Q: The target is a DUF2591 domain-containing protein from Pseudomonas: MPSMIKVSTCDLAGKALLWAVEMVDGPIPQAAGQLQLPLGGQAIDDATGEHLIQKHGMWIERGYSWPWLACVSGHPLDRQPGDTRAEAAARAVVHHARGETINVPKELCQ

The starting design is an 82-residue minibinder: SKKAVEALIDSPEYAKDFYNVYRTLSKALKADPELILKGMEKVSKEMPPDITEKIRKDAIKSLKNSNLQPAKNLAVIKKLLQ

Folding the sequences together gives this model.
Amino acid sequence: MPSMIKVSTCDLAGKALLWAVEMVDGPIPQAAGQLQLPLGGQAIDDATGEHLIQKHGMWIERGYSWPWLACVSGHPLDRQPGDTRAEAAARAVVHHARGETINVPKELCQ
Amino acid sequence: SKKAVEALIDSPEYAKDFYNVYRTLSKALKADPELILKGMEKVSKEMPPDITEKIRKDAIKSLKNSNLQPAKNLAVIKKLLQ
């Protein structure tokens, strides 16, 4: 079994965030690709974010203290922050399914 | 827990971050919805009125959609609308 660590949902990023979304919500369609970053990390790309927003009926807005806040429709106190619409939306999907924490493979967090 | 949520609302850091308020009120909804009233009172004193009204509307929406404590939620909604 891979080593697992508990991560706050609002801190999920890159590969760990993508993995978490697929674990709770299923495989991401091929048309919603992944952007490979030069530093070896992966960011959830805009196409994946828009797919999640449409699938889950998400409420997305510019944040006061963060660039973006996202929640699943009808649950605005559960808004999750993100540097992009896609990051916020993905965190919101994970939070709606698993709450404030999730166990992720350690190797995906570096 | 109710005590942990009260401590978060009483913290000087509570209303300094929009997300901290949302996260704290979400915990209040689950532990004791009456604490949303305390949390909103502090928001009204420390944040701009347009932000306060946005958070109030969001709290009401979440209270309406929660099935955990429906009678208590309704009582809290009525007080928030006053």
């Amino acid at each position: 079994m891979p080593s697992m660590i508990k991560v706050s949902t609002c801190d999920l990023a890159g590969k760990a965030l993508l993995w978490a979304v697929e674990m709770v919500d299923g495989p991401i369609p091929q048309a919603a690709g992944q952007l490979q970053l030069p530093l070896g990390g992966q960011a959830i790309d805009d196409a994946t974010g828009e797919h999640l927003i449409q699938k889950h009926g998400m409420w997305i807005e510019r944040g006061y203290s963060w660039p973006w806040l996202a929640c699943v429709s009808g649950h605005p106190l559960d808004r999750q922050p993100g540097d992009t619409r896609a990051e916020a939306a993905a965190r919101a999907v994970v939070h709606h399914a698993r709450g404030e924490t999730i166990n992720v493979p350690k190797e995906l967090c570096q | 827990s109710k005590k942990a949520v009260e401590a978060l609302i009483d913290s000087p850091e509570y209303a300094k971050d929009f997300y901290n308020v949302y996260r704290t009120l979400s915990k209040a909804l689950k532990a004791d919805p009456e604490l949303i009233l305390k949390g909103m009172e502090k928001v009204s004193k420390e944040m701009p009125p347009d932000i306060t009204e946005k958070i109030r509307k969001d709290a009401i929406k979440s209270l309406k959609n929660s099935n955990l404590q429906p009678a208590k939620n309704l009582a809290v909604i009525k007080k928030l609308l006053q």

Where do they meet?

A: Binder helices 2 and 4 lie against the target loop from G74 to R79 and nearby strand residues. The loop offers nonpolar P76 and L77 beside charged D78 and R79. All structures and binding effects here are computed, not measured.

Q: Each trial is compared with the best design so far. Does L25W send predicted binding up, down, or leave it flat?

A: Far down. On helix 2, leucine rests against target L77, while the variant has no reliable pose. Tryptophan is probably too bulky here.

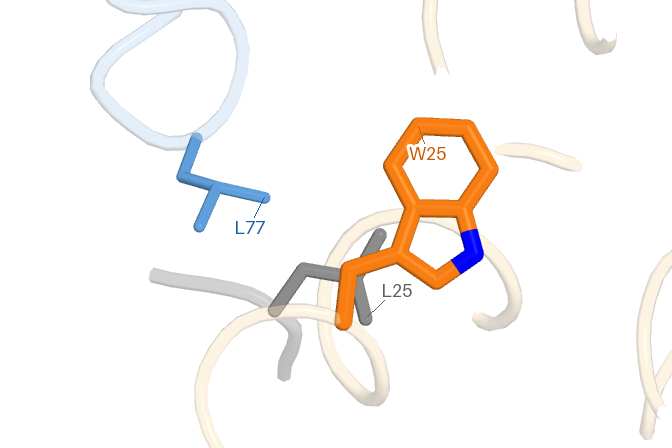
L25W near target L77, with the old side chain gray, the new one orange and target residues blue. Only one of the repeated predictions is pictured each time, with dashes for its possible hydrogen bonds; only those that persist from model to model count as bonds in the text.

Q: What is the verdict on D58S: tighter, looser, or the same?

A: Much looser, as modelled. This helix 4 aspartate touches target P76 and forms a salt bridge with target R79. Serine lacks the charge, which may be why no clear pose emerges.

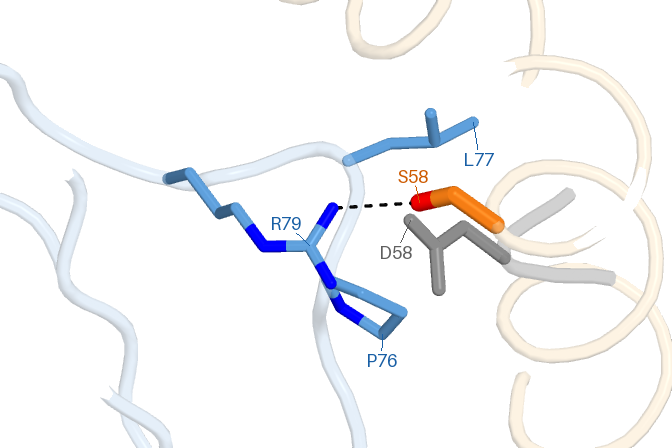
D58S with target P76, L77 and R79.

Q: Is Y19R predicted to strengthen or weaken binding?

A: To weaken it greatly. The helix 2 tyrosine lies against target C10 and P81 and hydrogen-bonds to target Q80. Placement becomes uncertain with arginine, likely a poor substitute for a flat ring.

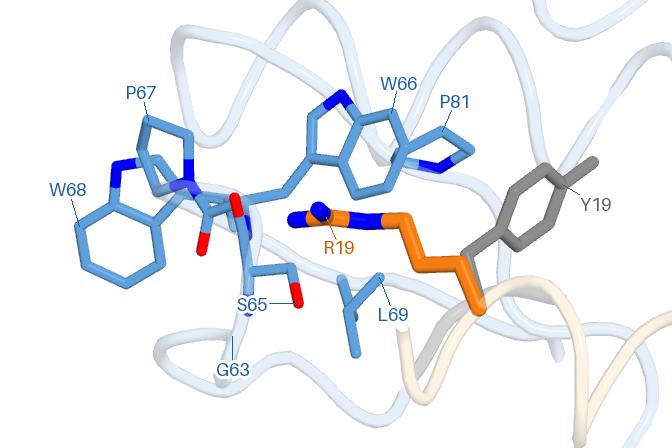
Y19R laid onto the earlier pose, with target residues including W66, L69 and P81.

Q: Up, down, or flat for K54Y?

A: Predicted binding goes sharply down. Lysine, on helix 4, pairs with target E61, though it also sits near the positive target R79. Tyrosine yields no dependable pose, suggesting the salt bridge outweighs that repulsion or the ring fits badly.

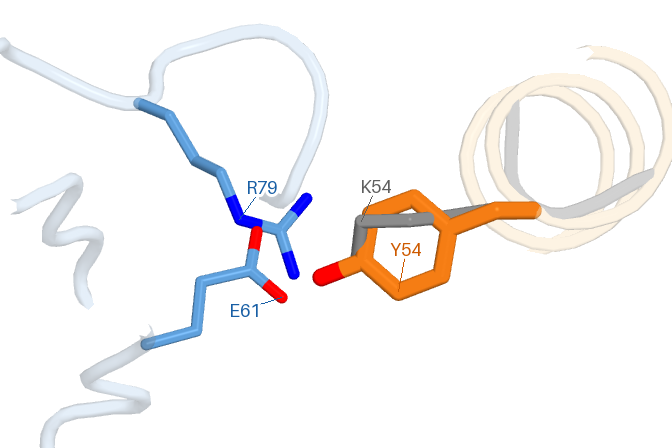
K54Y laid onto the earlier pose, with target E61 and R79.

Q: Is R23W tighter, looser, or the same?

A: Far looser in the prediction. This helix 2 arginine only grazes target C10, L77 and E100, yet the tryptophan variant cannot be placed reliably.

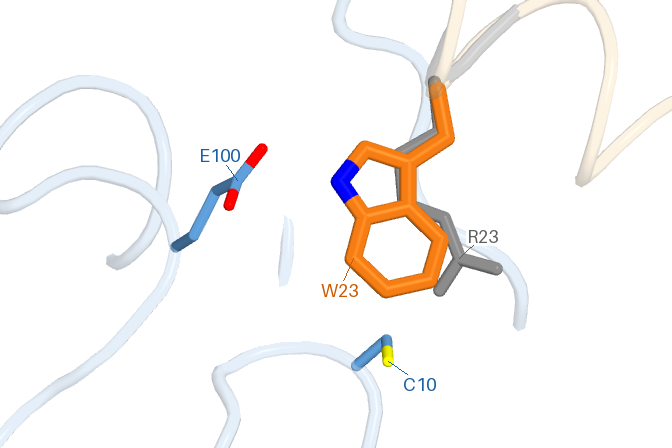
R23W laid onto the earlier pose, with target C10 and E100.

Q: Should R23M strengthen or weaken binding?

A: It is predicted to weaken it severely. Slimmer, flexible methionine also leaves the pose unresolved, so ring bulk alone seems not to be the problem.

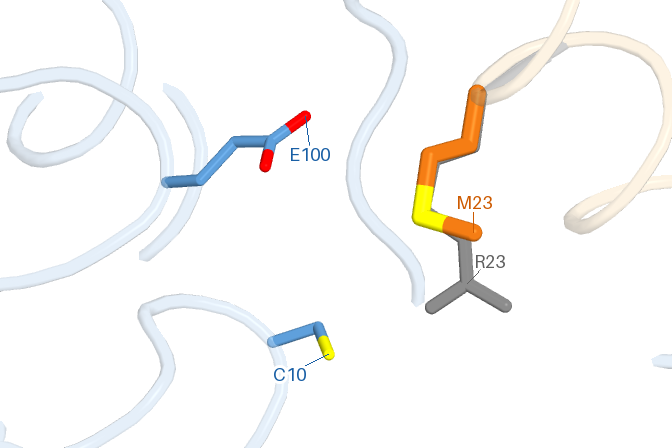
R23M laid onto the earlier pose, with target C10 and E100.

Q: Which way does R23V move binding?

A: Far down in the model, again without a trustworthy pose. All three replacements remove a positive charge, which may complement target E100, but arginine's faint contacts do not explain such large losses.

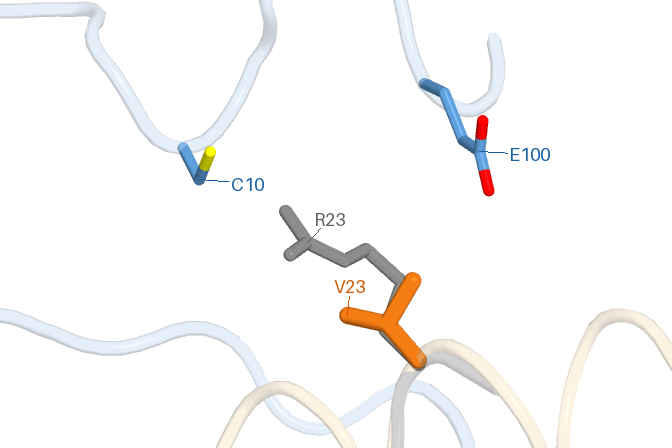
R23V laid onto the earlier pose, with target C10 and E100.

Q: What is the verdict on Y22D?

A: Looser, by prediction. The helix 2 tyrosine nestles against target L77 and R79. Aspartate could in principle pair with that arginine, but no convincing pose results, so the ring's packing appears more useful.

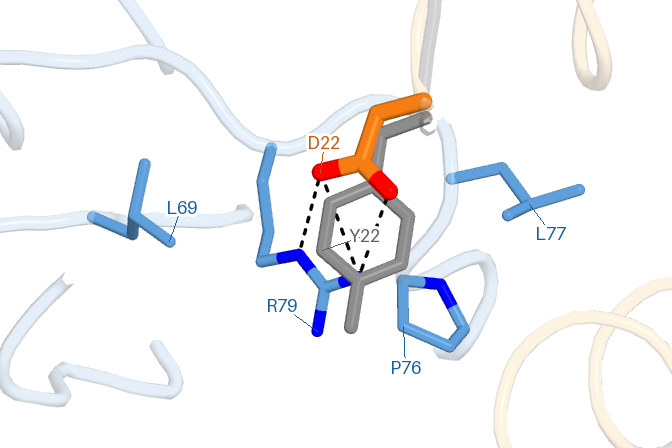
Y22D with target L69, P76, L77 and R79.

Q: Is K61I predicted to strengthen or weaken binding?

A: To strengthen it greatly. Both side chains reach from helix 4 to target W59, G74 and P76. Isoleucine probably suits this largely nonpolar patch because it covers it without bringing a charge. K61I is carried forward.

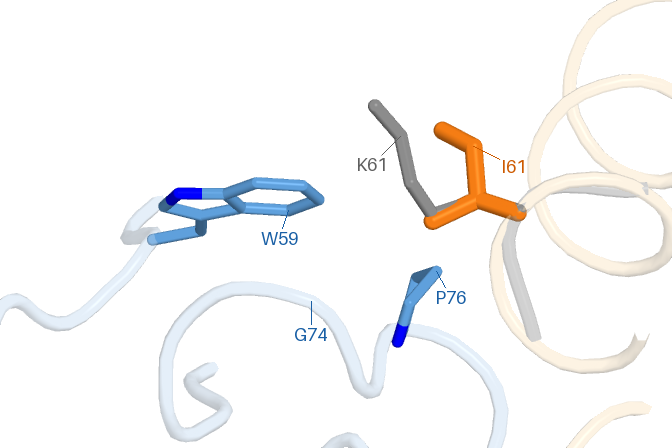
K61I with target W59, G74 and P76.

Q: Up, down, or flat for I61V?

A: Predicted binding is about flat. Valine meets the same target W59, G74 and P76, so a slightly smaller branched hydrophobe seems sufficient. Isoleucine stays.

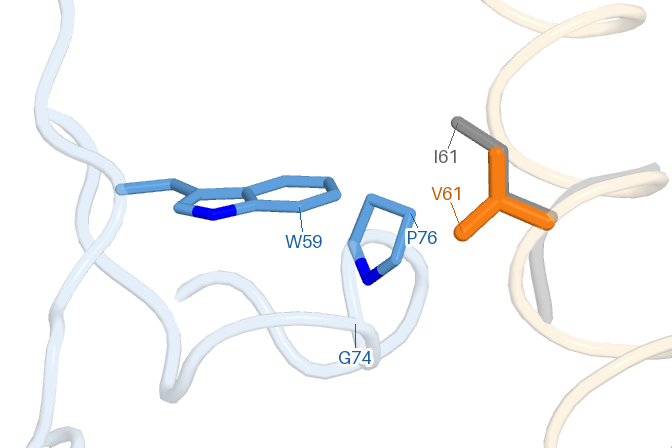
I61V with target W59, G74 and P76.

Q: Is D58E tighter, looser, or the same?

A: Computed to be much looser. Glutamate keeps the charge, but the contacts with target P76 and R79 give way to an uncertain pose. Together with D58S, this suggests that both length and charge matter.

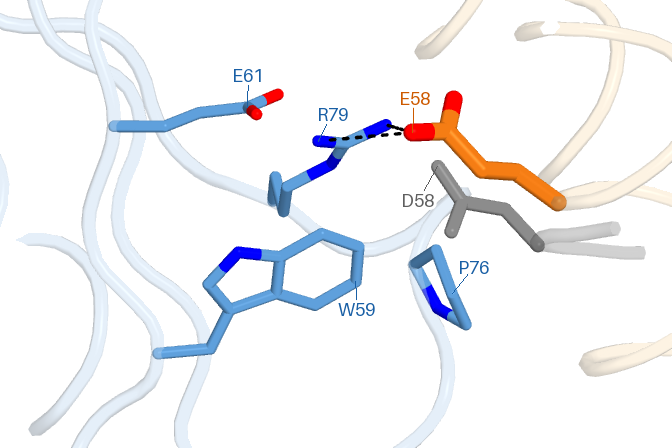
D58E with target W59, E61, P76 and R79.

Q: Is A59W expected to strengthen or weaken binding?

A: To weaken it greatly. The binder's alanine, on helix 4, tucks against target L77. Tryptophan presumably finds no room, and the complex has no clear arrangement.

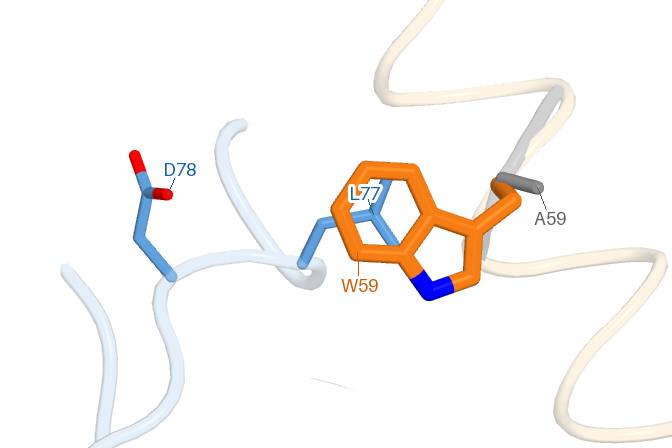
A59W laid onto the earlier pose, with target L77 and D78.

Q: Which way does L25F move binding?

A: Steeply down in the prediction, with no reliable pose. Both aromatic replacements fare badly, suggesting that the space beside target L77 fits leucine better than a rigid ring.

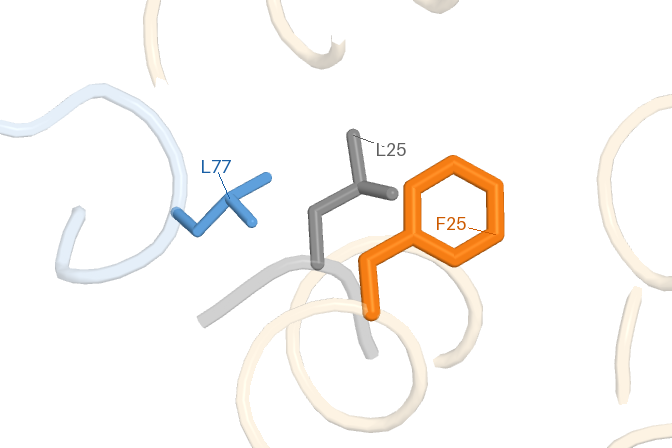
L25F with target L77.

Q: What is the verdict on I61S?

A: Looser, as modelled. Serine still touches target P76 but loses target W59 and G74. Small and polar, it likely leaves bare much of the patch that isoleucine and valine cover.

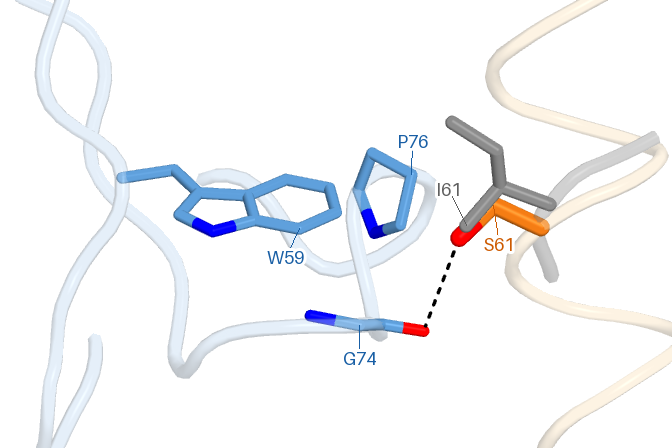
I61S with target W59, G74 and P76.

Q: Is F18P predicted to strengthen or weaken binding?

A: To strengthen it greatly. Proline leans on target Y64, as phenylalanine does. New hydrogen bonds appear elsewhere, from binder D17 to the backbone of target S65 and from binder Y22 to target R79. Position 18 begins helix 2, where proline is well tolerated, and its rigidity may help position those neighbours. F18P joins K61I in the best design so far.

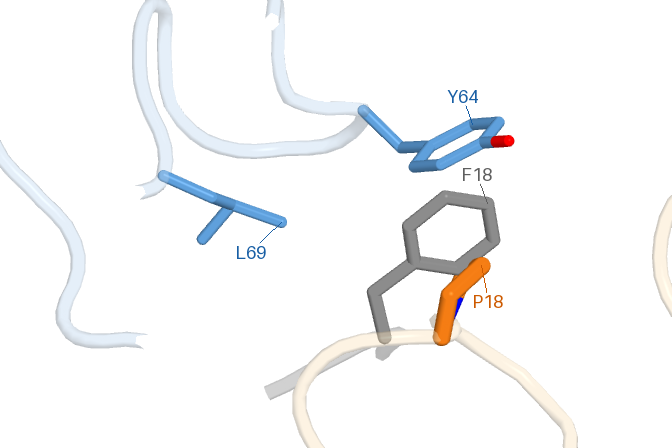
F18P with target Y64 and L69.

Q: Up, down, or flat for K30Y?

A: Far down, by prediction. The helix 2 lysine only brushes target D78, whereas tyrosine hydrogen-bonds to it, so the contacts do not explain the drop. Losing a positive charge near that acid might contribute.

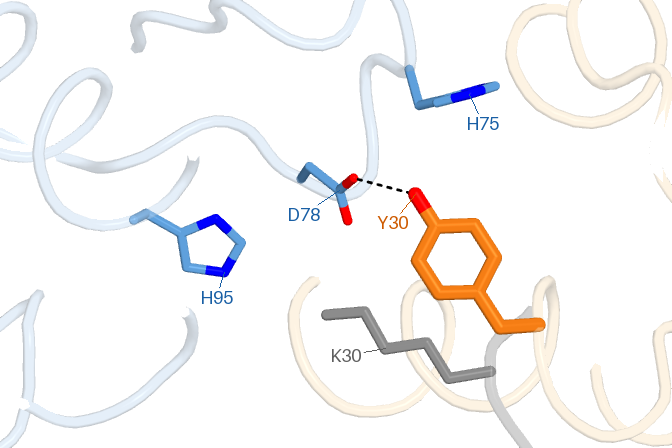
K30Y with target H75, D78 and H95.

Q: Is A59S tighter, looser, or the same?

A: About the same in the model. Serine touches target L77 more lightly than alanine does, but is apparently small enough to fit. Alanine stays.

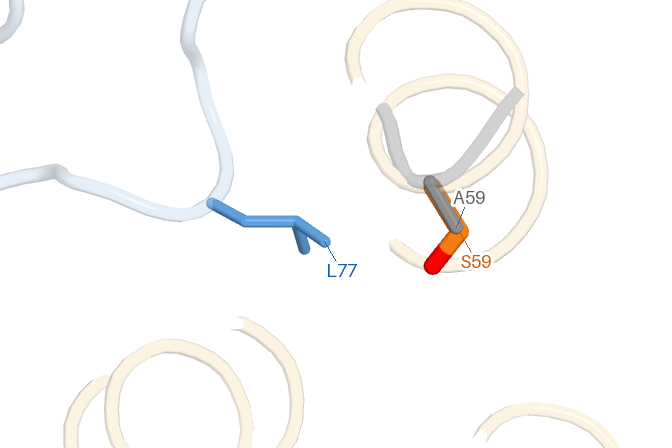
A59S with target L77.

Q: Should A59L strengthen or weaken binding?

A: It is predicted to weaken it severely. Alanine's contact with target L77 gives way to an unresolved pose. With serine tolerated and tryptophan not, size looks like the constraint.

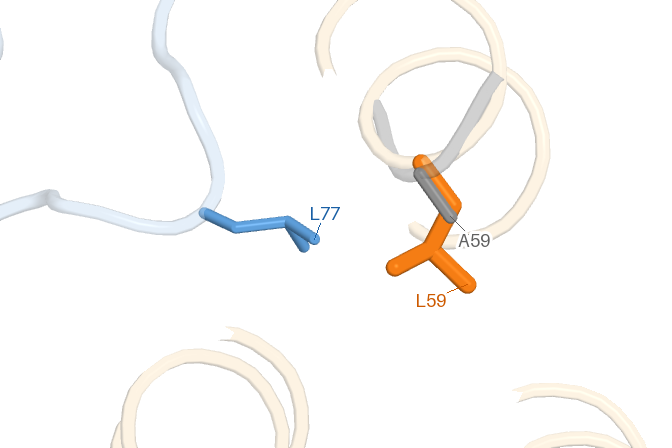
A59L laid onto the earlier pose, with target L77.

Q: Which way does S26D move binding?

A: Predicted binding goes far down. The helix 2 serine touches target L77 and hydrogen-bonds to target D78. Aspartate keeps the first contact but sets acid beside acid, a likely repulsion. Binder K27 also loses its packing against target E100, as does binder A59 against target L77.

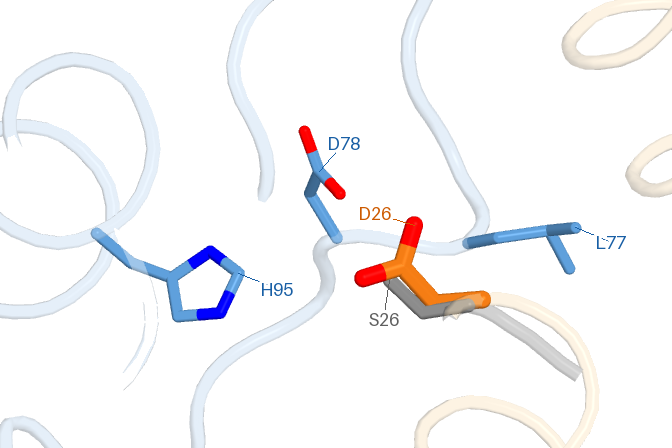
S26D with target L77, D78 and H95.

Q: Which design ranks highest overall?

A: F18P/K61I ranks far above the start, with a confidently predicted interface: SKKAVEALIDSPEYAKDPYNVYRTLSKALKADPELILKGMEKVSKEMPPDITEKIRKDAIISLKNSNLQPAKNLAVIKKLLQ

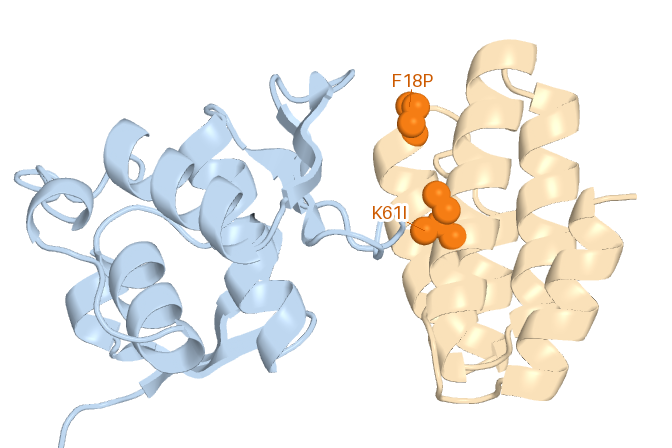
The whole final complex, with the target pale blue, the binder pale orange and the F18P/K61I side chains as orange spheres.

Q: What does this target want from a binder?

A: The predictions favor a close fit around target L77, with an aromatic ring at binder position 22, leucine at 25, serine at 26 and a small residue at 59. They favor isoleucine or valine at 61 for the patch at target W59, proline at 18 and tyrosine at 19. Among charges, they favor binder D58 opposite target R79 and binder K54 opposite target E61, and, for less clear reasons, keeping binder R23 and K30. Binder S62 and N65 hydrogen-bond to the target backbone and binder K27 pairs with target E100, though no trial tests them.

They disfavor added bulk at binder positions 25 and 59, lysine or serine at 61, an acid facing target D78, and even a conservative lengthening of binder D58.